# Redesigning a minibinder for a gammaproteobacterial ABM domain-containing protein

The target is an ABM domain-containing protein from Gammaproteobacteria.

Target sequence: MYGFILHAHTRPERAEAFEQLFRAYVEPSRAEPGCVQYHMLRDAADPSQFIFFEVWASREAFAEHTALPHMRAFSERRMDYLQRDFEIREIEMLSA

Starting minibinder sequence: SRSARIERTFESILQSIIKQLKEGANKDAMREALGENYEAIEKEGYLTPAVIALIKEVQELLQ

Co-folded model of the target and the binder:
Amino acid sequence: MYGFILHAHTRPERAEAFEQLFRAYVEPSRAEPGCVQYHMLRDAADPSQFIFFEVWASREAFAEHTALPHMRAFSERRMDYLQRDFEIREIEMLSA
Amino acid sequence: SRSARIERTFESILQSIIKQLKEGANKDAMREALGENYEAIEKEGYLTPAVIALIKEVQELLQ
């Protein structure tokens, strides 16, 4: 298992575009064979701050996810959306 | 196969864009979402008839 919390600090003027883009990615990501958990969240007070709670079957499964064409395309342009790069904190699942 | 999975991924992405537009999503944001995905689809050679039909539907909703 490879699990993490990812923080996306979007530029306020790009937050809506980021949201719409990643809303389109939730269901395809959940359908990937290695996806165990995938939740897209937004800070309740700040609409520019997004959180992804993800658990993948392995680091290799996550690497396959990031290598998908749409993920590579976003990665090439991610700083157009972000004030600073993603912040990732690895986590351990203690409950279901 | 990996190729078939990627094709279904793009179909699912485009279907989500269509659903969001029908629910009143911001068209400028969705034009950006389509543009980025179209670029990835075209660059990787996934312009299948099913994907093309979905792109056309998105374009109609964006007009």

Every structure and binding effect described here is a computational prediction, not a measurement.

## 1. Positions 9, 33 and 39

The first candidate swaps the binder's threonine 9 to serine, alanine 33 to isoleucine and glutamate 39 to glutamine, which is predicted to compromise affinity. The starting design remains the template, the best design so far and the one that receives the next swaps.

Ser9, in the first helix, only grazes the target, much as threonine does. In the second helix, Ile33 keeps alanine's contact with target Leu21 and also reaches target Gln20, while neutral Gln39 gives up a salt bridge to target Arg77. With simultaneous swaps, none can be singled out as the cause.

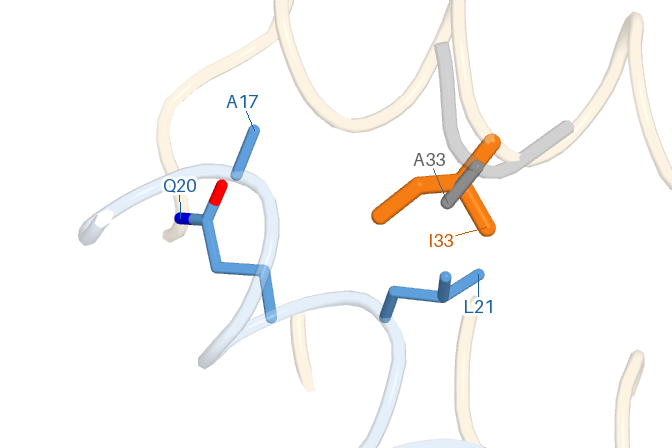
Alanine 33 to isoleucine beside target Ala17, Gln20 and Leu21, with the old side chain in gray, the new one in orange and target residues in blue. Only one of the repeated predictions is pictured each time, with dashes for its possible hydrogen bonds; the text counts only contacts that most of the models share.

## 2. Positions 6, 12 and 44

The modeled complex suggests that swapping isoleucine 6 to phenylalanine, serine 12 to glutamine and glutamate 44 to histidine loosens binding. The template stays.

Phe6 extends isoleucine's contact with target Pro69 to His70, and Gln12 rests against target Pro28 as serine does. His44 still meets target Pro69 but lacks glutamate's salt bridge to Arg72. That missing charge pair is a plausible cost, though it is not tested alone.

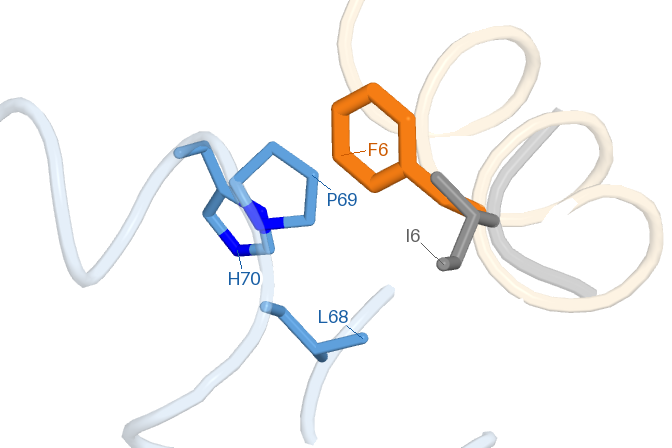
Isoleucine 6 to phenylalanine, near target Leu68, Pro69 and His70.

## 3. Positions 26, 36 and 40

Swapping asparagine 26 to tyrosine, glutamate 36 to aspartate and alanine 40 to glutamine brings a large predicted loss in binding, so these swaps are dropped.

In the loop between the first two helices, Asn26 lies against target Glu16, which tyrosine only brushes. Asp36 trades a hydrogen bond to target Tyr81 for a salt bridge to Arg77, and Gln40 makes fuller contact with target Ala73. The binder's Gln20 also loses its hydrogen bond to the backbone of the target's Gln20. New contacts evidently do not guarantee a better design.

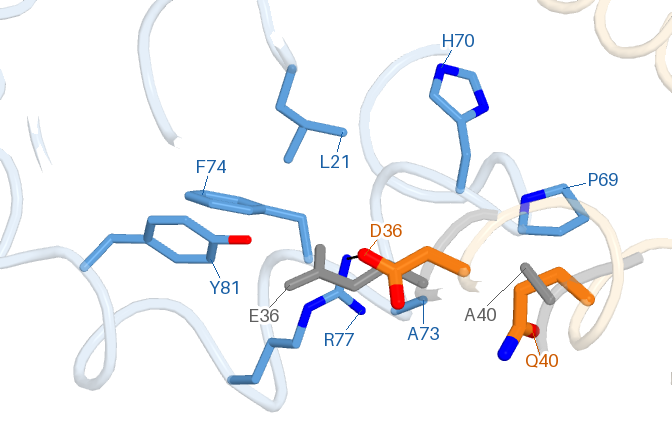
Glutamate 36 to aspartate and alanine 40 to glutamine, among target residues including Ala73, Arg77 and Tyr81.

## 4. Position 13

With isoleucine 13 swapped to valine, predicted binding is impaired, and the template keeps isoleucine.

Both side chains sit against target Tyr25, Pro28 and His70, but valine is one carbon smaller and probably fills the space less well. Neighboring contacts shift too: the binder's Ser16 gains a hydrogen bond to the backbone of target Ala24, while its Phe10 loses contact with target Pro69.

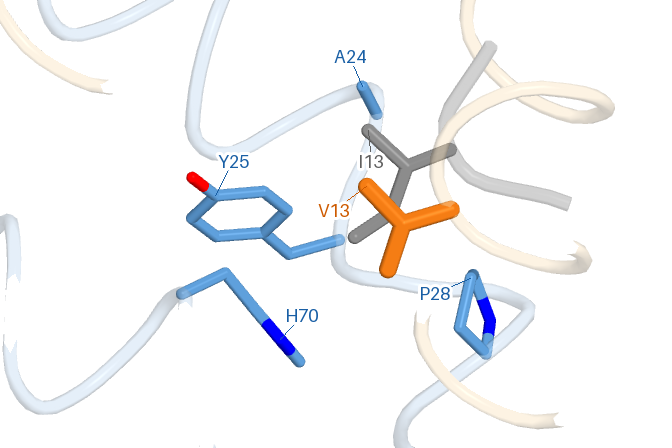
Isoleucine 13 to valine, with target Ala24, Tyr25, Pro28 and His70.

## 5. Position 2

Our model estimates that swapping arginine 2 to tyrosine leaves binding about the same. The swap is not kept.

Arg2, at the start of the first helix, lies near target Arg72, another positive charge. Tyrosine removes that pairing but only skims target Ala67, Pro69 and Arg72. Any repulsion at this exposed end seems to matter little.

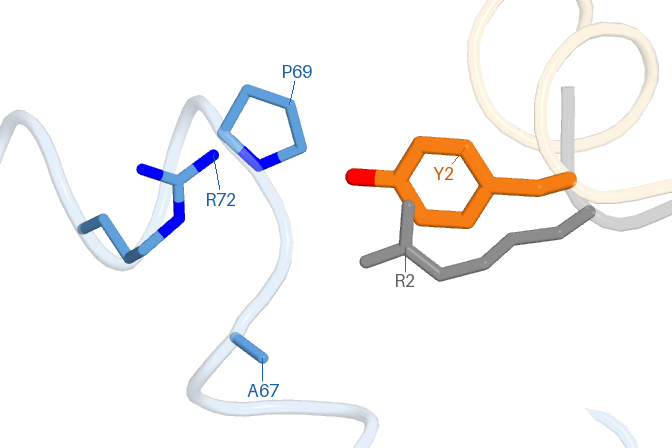
Arginine 2 to tyrosine, near target Ala67, Pro69 and Arg72.

## 6. Positions 30, 32 and 37

Swapping methionine 30 to tyrosine, glutamate 32 to aspartate and asparagine 37 to tyrosine is predicted to compromise affinity severely. The template is unchanged.

All three lie in the second helix. Tyr30 keeps methionine's contact with target Gln20, hydrogen-bonds to that residue's backbone and reaches Ala24. Asp32 retains the salt bridge to target Arg14 but fits less closely against it. Tyr37 leans on target His70, whereas asparagine lightly touches Leu21 and Tyr25. Adding two large rings may crowd this face of the helix.

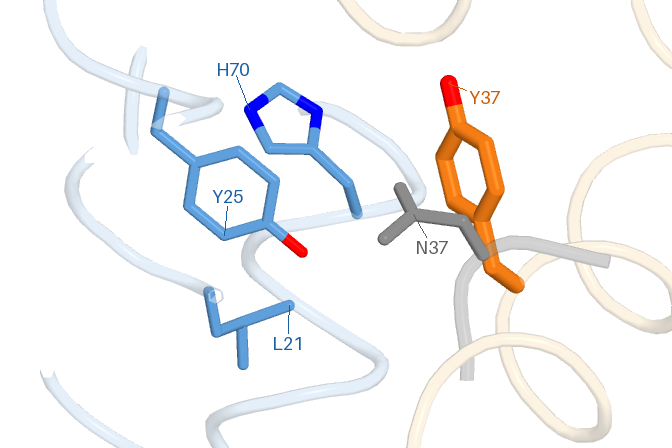
Asparagine 37 to tyrosine, with target Leu21, Tyr25 and His70.

## 7. Positions 10, 29 and 44

The modeled complex suggests that swapping phenylalanine 10 to tryptophan, alanine 29 to arginine and glutamate 44 to tyrosine greatly loosens binding. None is carried forward.

Trp10 adds target His70 to the existing Pro69 contact, and Arg29 meets target Glu16 and Ala17, as alanine does, without forming a salt bridge. Tyr44 lies against target Pro69 and Arg72 but cannot supply glutamate's negative charge. Added bulk and the lost salt bridge could each contribute.

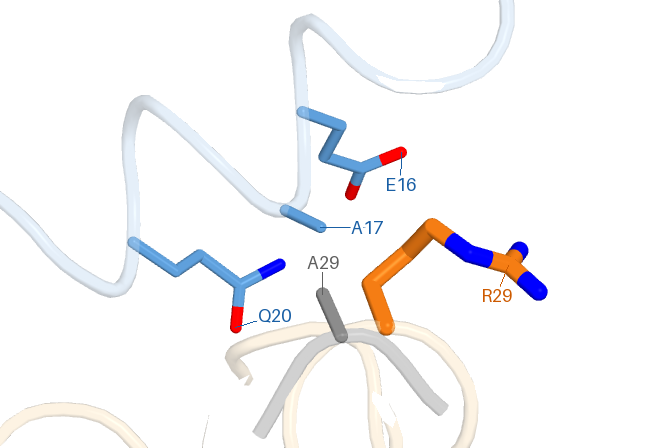
Alanine 29 to arginine, beside target Glu16, Ala17 and Gln20.

## 8. Position 30

Swapping methionine 30 to alanine yields a large predicted gain in binding, and this candidate becomes the template.

Methionine presses against target Gln20, whereas alanine hardly reaches it. The binder's Gln20 also loses its hydrogen bond to the target backbone, so the contacts alone do not explain the gain. Perhaps a small, helix-friendly residue lets the binder settle more comfortably, which would also fit the poor showing of the candidate carrying Tyr30.

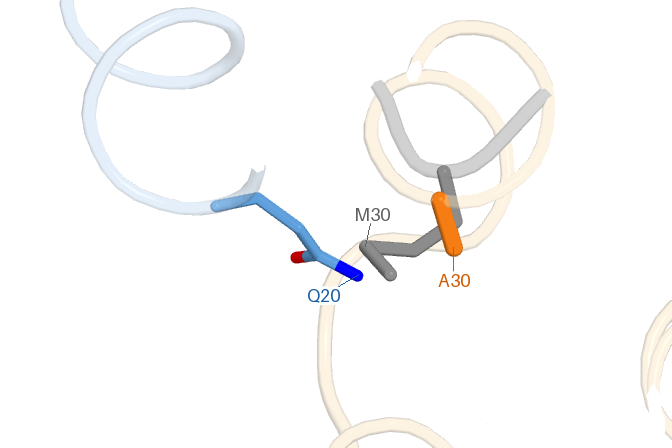
Methionine 30 to alanine, next to target Gln20.

## 9. Position 36

Predicted binding is improved by swapping glutamate 36 to leucine. The new template carries both Ala30 and Leu36.

Glutamate touches and hydrogen-bonds to target Tyr81. Leucine instead nestles against target Leu21, Ala73 and Phe74, a nonpolar patch that probably suits it better than a charged glutamate or aspartate. Elsewhere, the binder's Phe10 gains contact with target His70, and its Gln20 recovers the hydrogen bond to the target backbone.

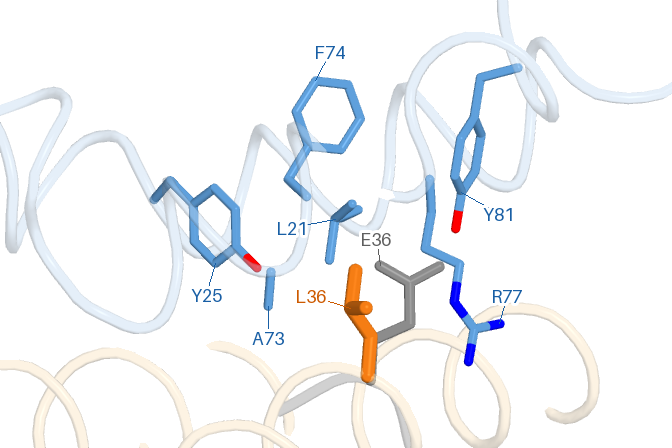
Glutamate 36 to leucine, among target residues including Leu21, Ala73, Phe74 and Tyr81.

## 10. Position 13

Our model estimates that swapping isoleucine 13 to tryptophan sharply diminishes binding. Isoleucine stays.

Tryptophan keeps the contact with target Tyr25 but leaves Pro28 and His70 for Leu21 and Ala24, hydrogen-bonding to the Leu21 backbone. The binder's Leu36 loses its own contact with target Leu21. Since the smaller valine also fares worse, this site appears to need a closely matched size.

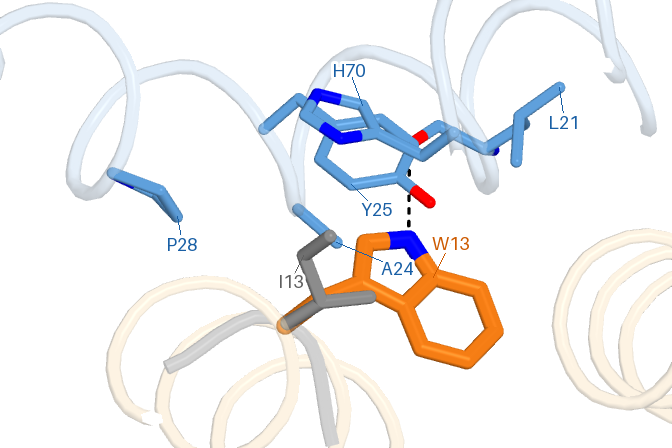
Isoleucine 13 to tryptophan, with target Leu21, Ala24, Tyr25, Pro28 and His70.

## 11. Position 19

The swap of lysine 19 to glutamate is predicted to spare affinity, and the template stands.

Neither residue makes a lasting contact with the target from this spot in the first helix, which probably explains why reversing the charge matters so little. The binder's Glu44 loses its salt bridge to target Arg72 without evident cost, a reason for caution about blaming that bridge for earlier losses.

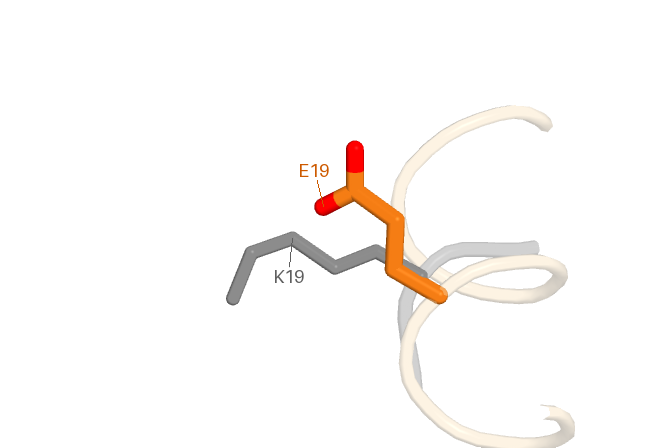
Lysine 19 to glutamate, with no target residue close enough to be drawn.

## 12. Position 26

The modeled complex suggests that swapping asparagine 26 to tyrosine, this time alone, loosens binding. The template keeps asparagine.

Both residues contact target Glu16, but the hydrogen bond from the binder's backbone here to target Gln20 disappears with tyrosine. Asparagine readily adopts turn shapes and may hold the loop in position. This swap could therefore account for part of the loss in candidate 3.

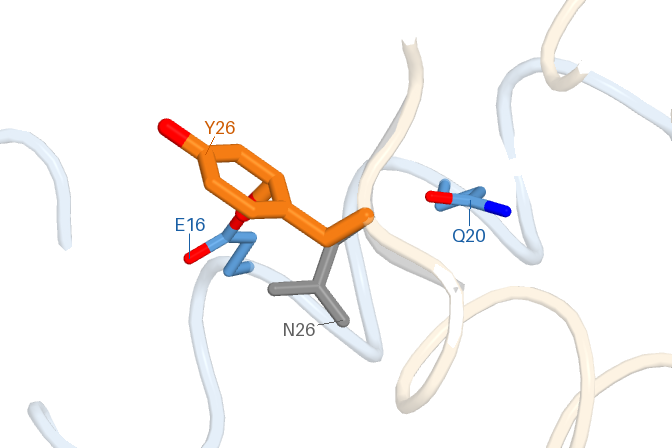
Asparagine 26 to tyrosine, beside target Glu16 and Gln20.

## 13. Position 39

Swapping glutamate 39 to lysine makes no appreciable difference to predicted binding, and it is not adopted.

A salt bridge with target Arg77 gives way to two neighboring positive charges, which looks costly. However, exposed charges are screened by water and long side chains can move apart, so this pair may contribute little either way.

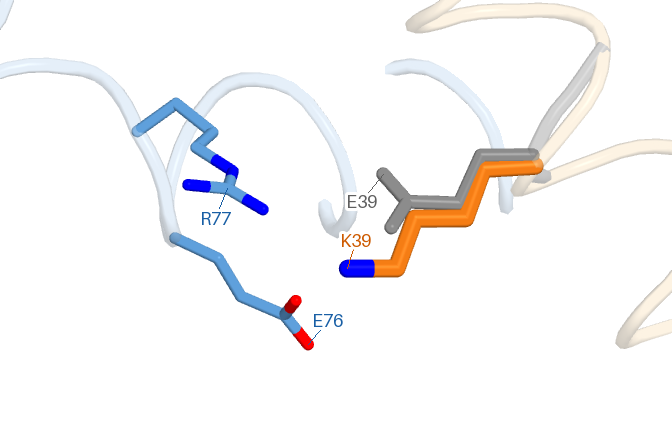
Glutamate 39 to lysine, near target Glu76 and Arg77.

## 14. Position 10

When phenylalanine 10 is swapped to glycine, predicted binding is badly impaired. The template keeps phenylalanine.

The aromatic ring covers target Pro69 and His70, while glycine has no side chain and loses both contacts. Glycine also tends to destabilize helices, so the loss may reflect a looser first helix as well as uncovered target surface.

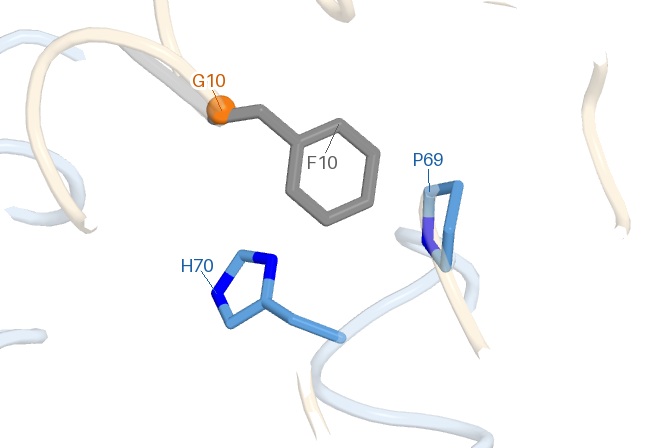
Phenylalanine 10 to glycine, with target Pro69 and His70.

## 15. Position 39

Our model estimates that swapping glutamate 39 to aspartate has little effect on binding, so the template holds.

Aspartate keeps the negative charge but is shorter and forms no stable contact with target Arg77. Together with the lysine result, this suggests that the salt bridge is dispensable, and that Gln39 is an unlikely cause of the loss in candidate 1.

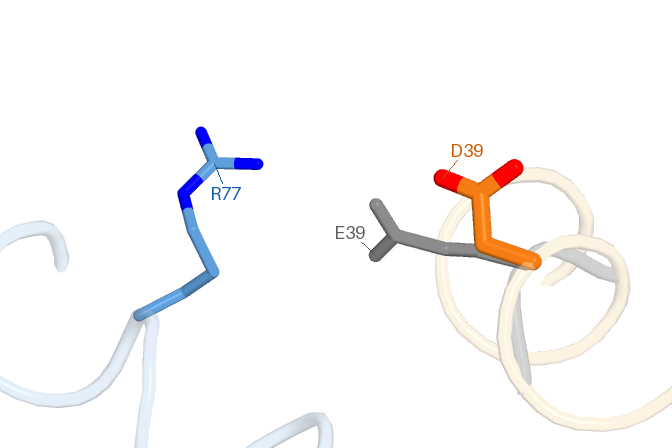
Glutamate 39 to aspartate, near target Arg77.

## 16. Position 6

Swapping isoleucine 6 to methionine is expected to leave affinity roughly intact. Isoleucine is retained.

In the template, Ile6 rests against target Leu68 and Pro69, and methionine holds on to Pro69 alone. The binder's Phe10 loses contact with target His70 while its Ala40 gains it. This edge of the interface seems to accept either aliphatic shape.

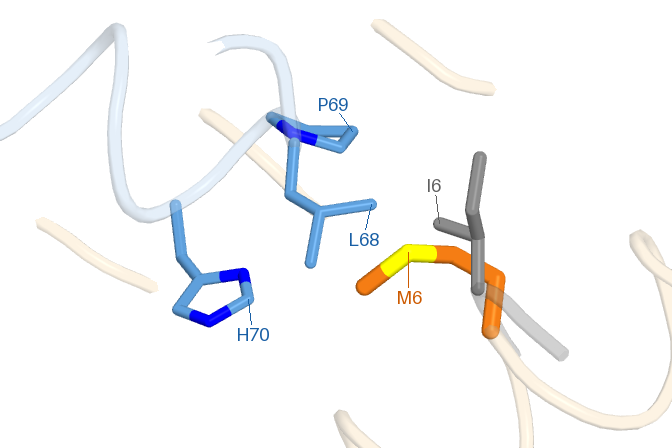
Isoleucine 6 to methionine, with target Leu68, Pro69 and His70.

## 17. Position 33

The modeled complex suggests that swapping alanine 33 to glycine scarcely changes binding. The template keeps alanine.

Alanine's methyl group sits against target Leu21, and glycine leaves only a faint contact. That methyl apparently adds little, perhaps because the binder's Leu36 also covers target Leu21.

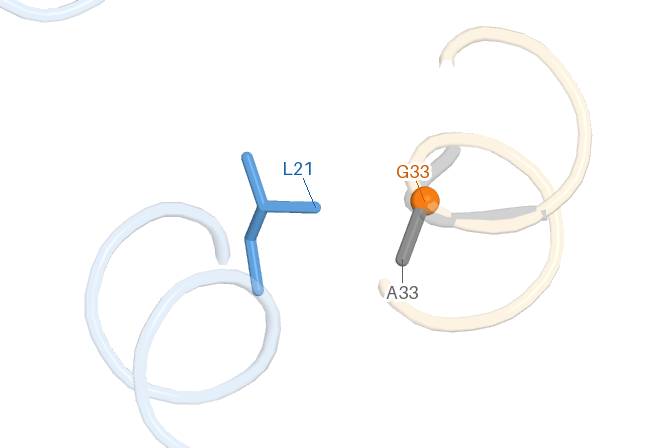
Alanine 33 to glycine, next to target Leu21.

## 18. Positions 16, 29 and 59

Swapping serine 16 to alanine, alanine 29 to asparagine and glutamine 59 to glutamate produces a predicted gain in binding, and all three swaps enter the template.

Ala16 keeps serine's contact with target Ala24 and is better suited to a helix. Asn29 preserves alanine's contacts with target Ala17 and Gln20 and adds hydrogen bonds to Glu16 and Gln20, although the binder's Asn26 no longer rests on Glu16. Position 59, in the third helix, has no lasting target contact before or after. The new hydrogen bonds are an appealing explanation, but no candidate isolates Asn29.

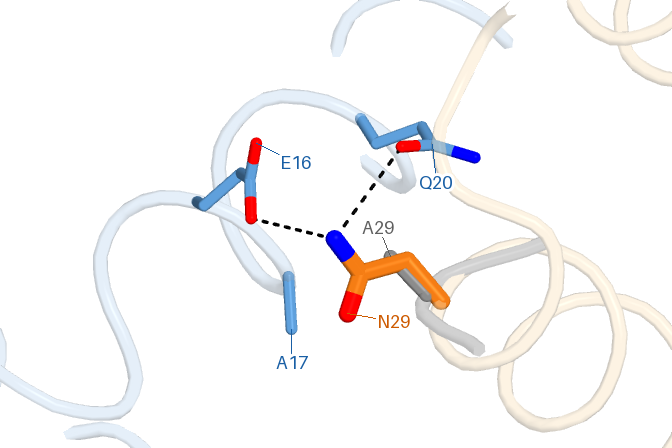
Alanine 29 to asparagine, beside target Glu16, Ala17 and Gln20.

## The resulting design

Candidate 18 is the best overall. It carries Ala16, Asn29, Ala30, Leu36 and Glu59, its interface is modeled with confidence, and its predicted binding is far better than that of the starting design.

Final sequence: SRSARIERTFESILQAIIKQLKEGANKDNAREALGLNYEAIEKEGYLTPAVIALIKEVEELLQ

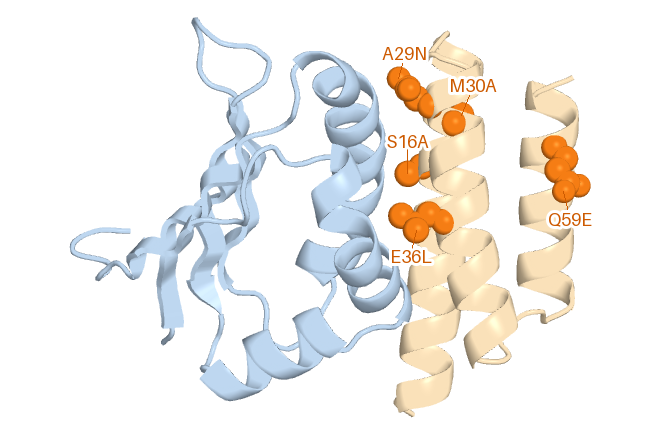
The whole final complex, with the target in pale blue, the binder in pale orange and side chains that differ from the start as orange spheres.

## What this target wants from a binder

The predictions favor well-fitted nonpolar side chains at the center of the interface. Binder position 10 suits phenylalanine, covering target Pro69 and His70. Position 13 suits isoleucine, against target Tyr25, Pro28 and His70. Position 36 prefers leucine to an acidic residue, facing target Leu21, Ala73 and Phe74.

Near target Glu16 and Gln20, the predictions favor compact binder residues: alanine at 30, asparagine at 26 and, less certainly, asparagine at 29. Positions 2, 6, 19, 33 and 39 tolerate the single swaps tried, and the salt bridges to target Arg72 and Arg77 appear optional.

The changes to avoid are stripping the side chain from position 10, shrinking or greatly enlarging position 13, placing tyrosine at 26 and restoring bulk at 30. On this surface, fit appears to matter more than simply adding contacts.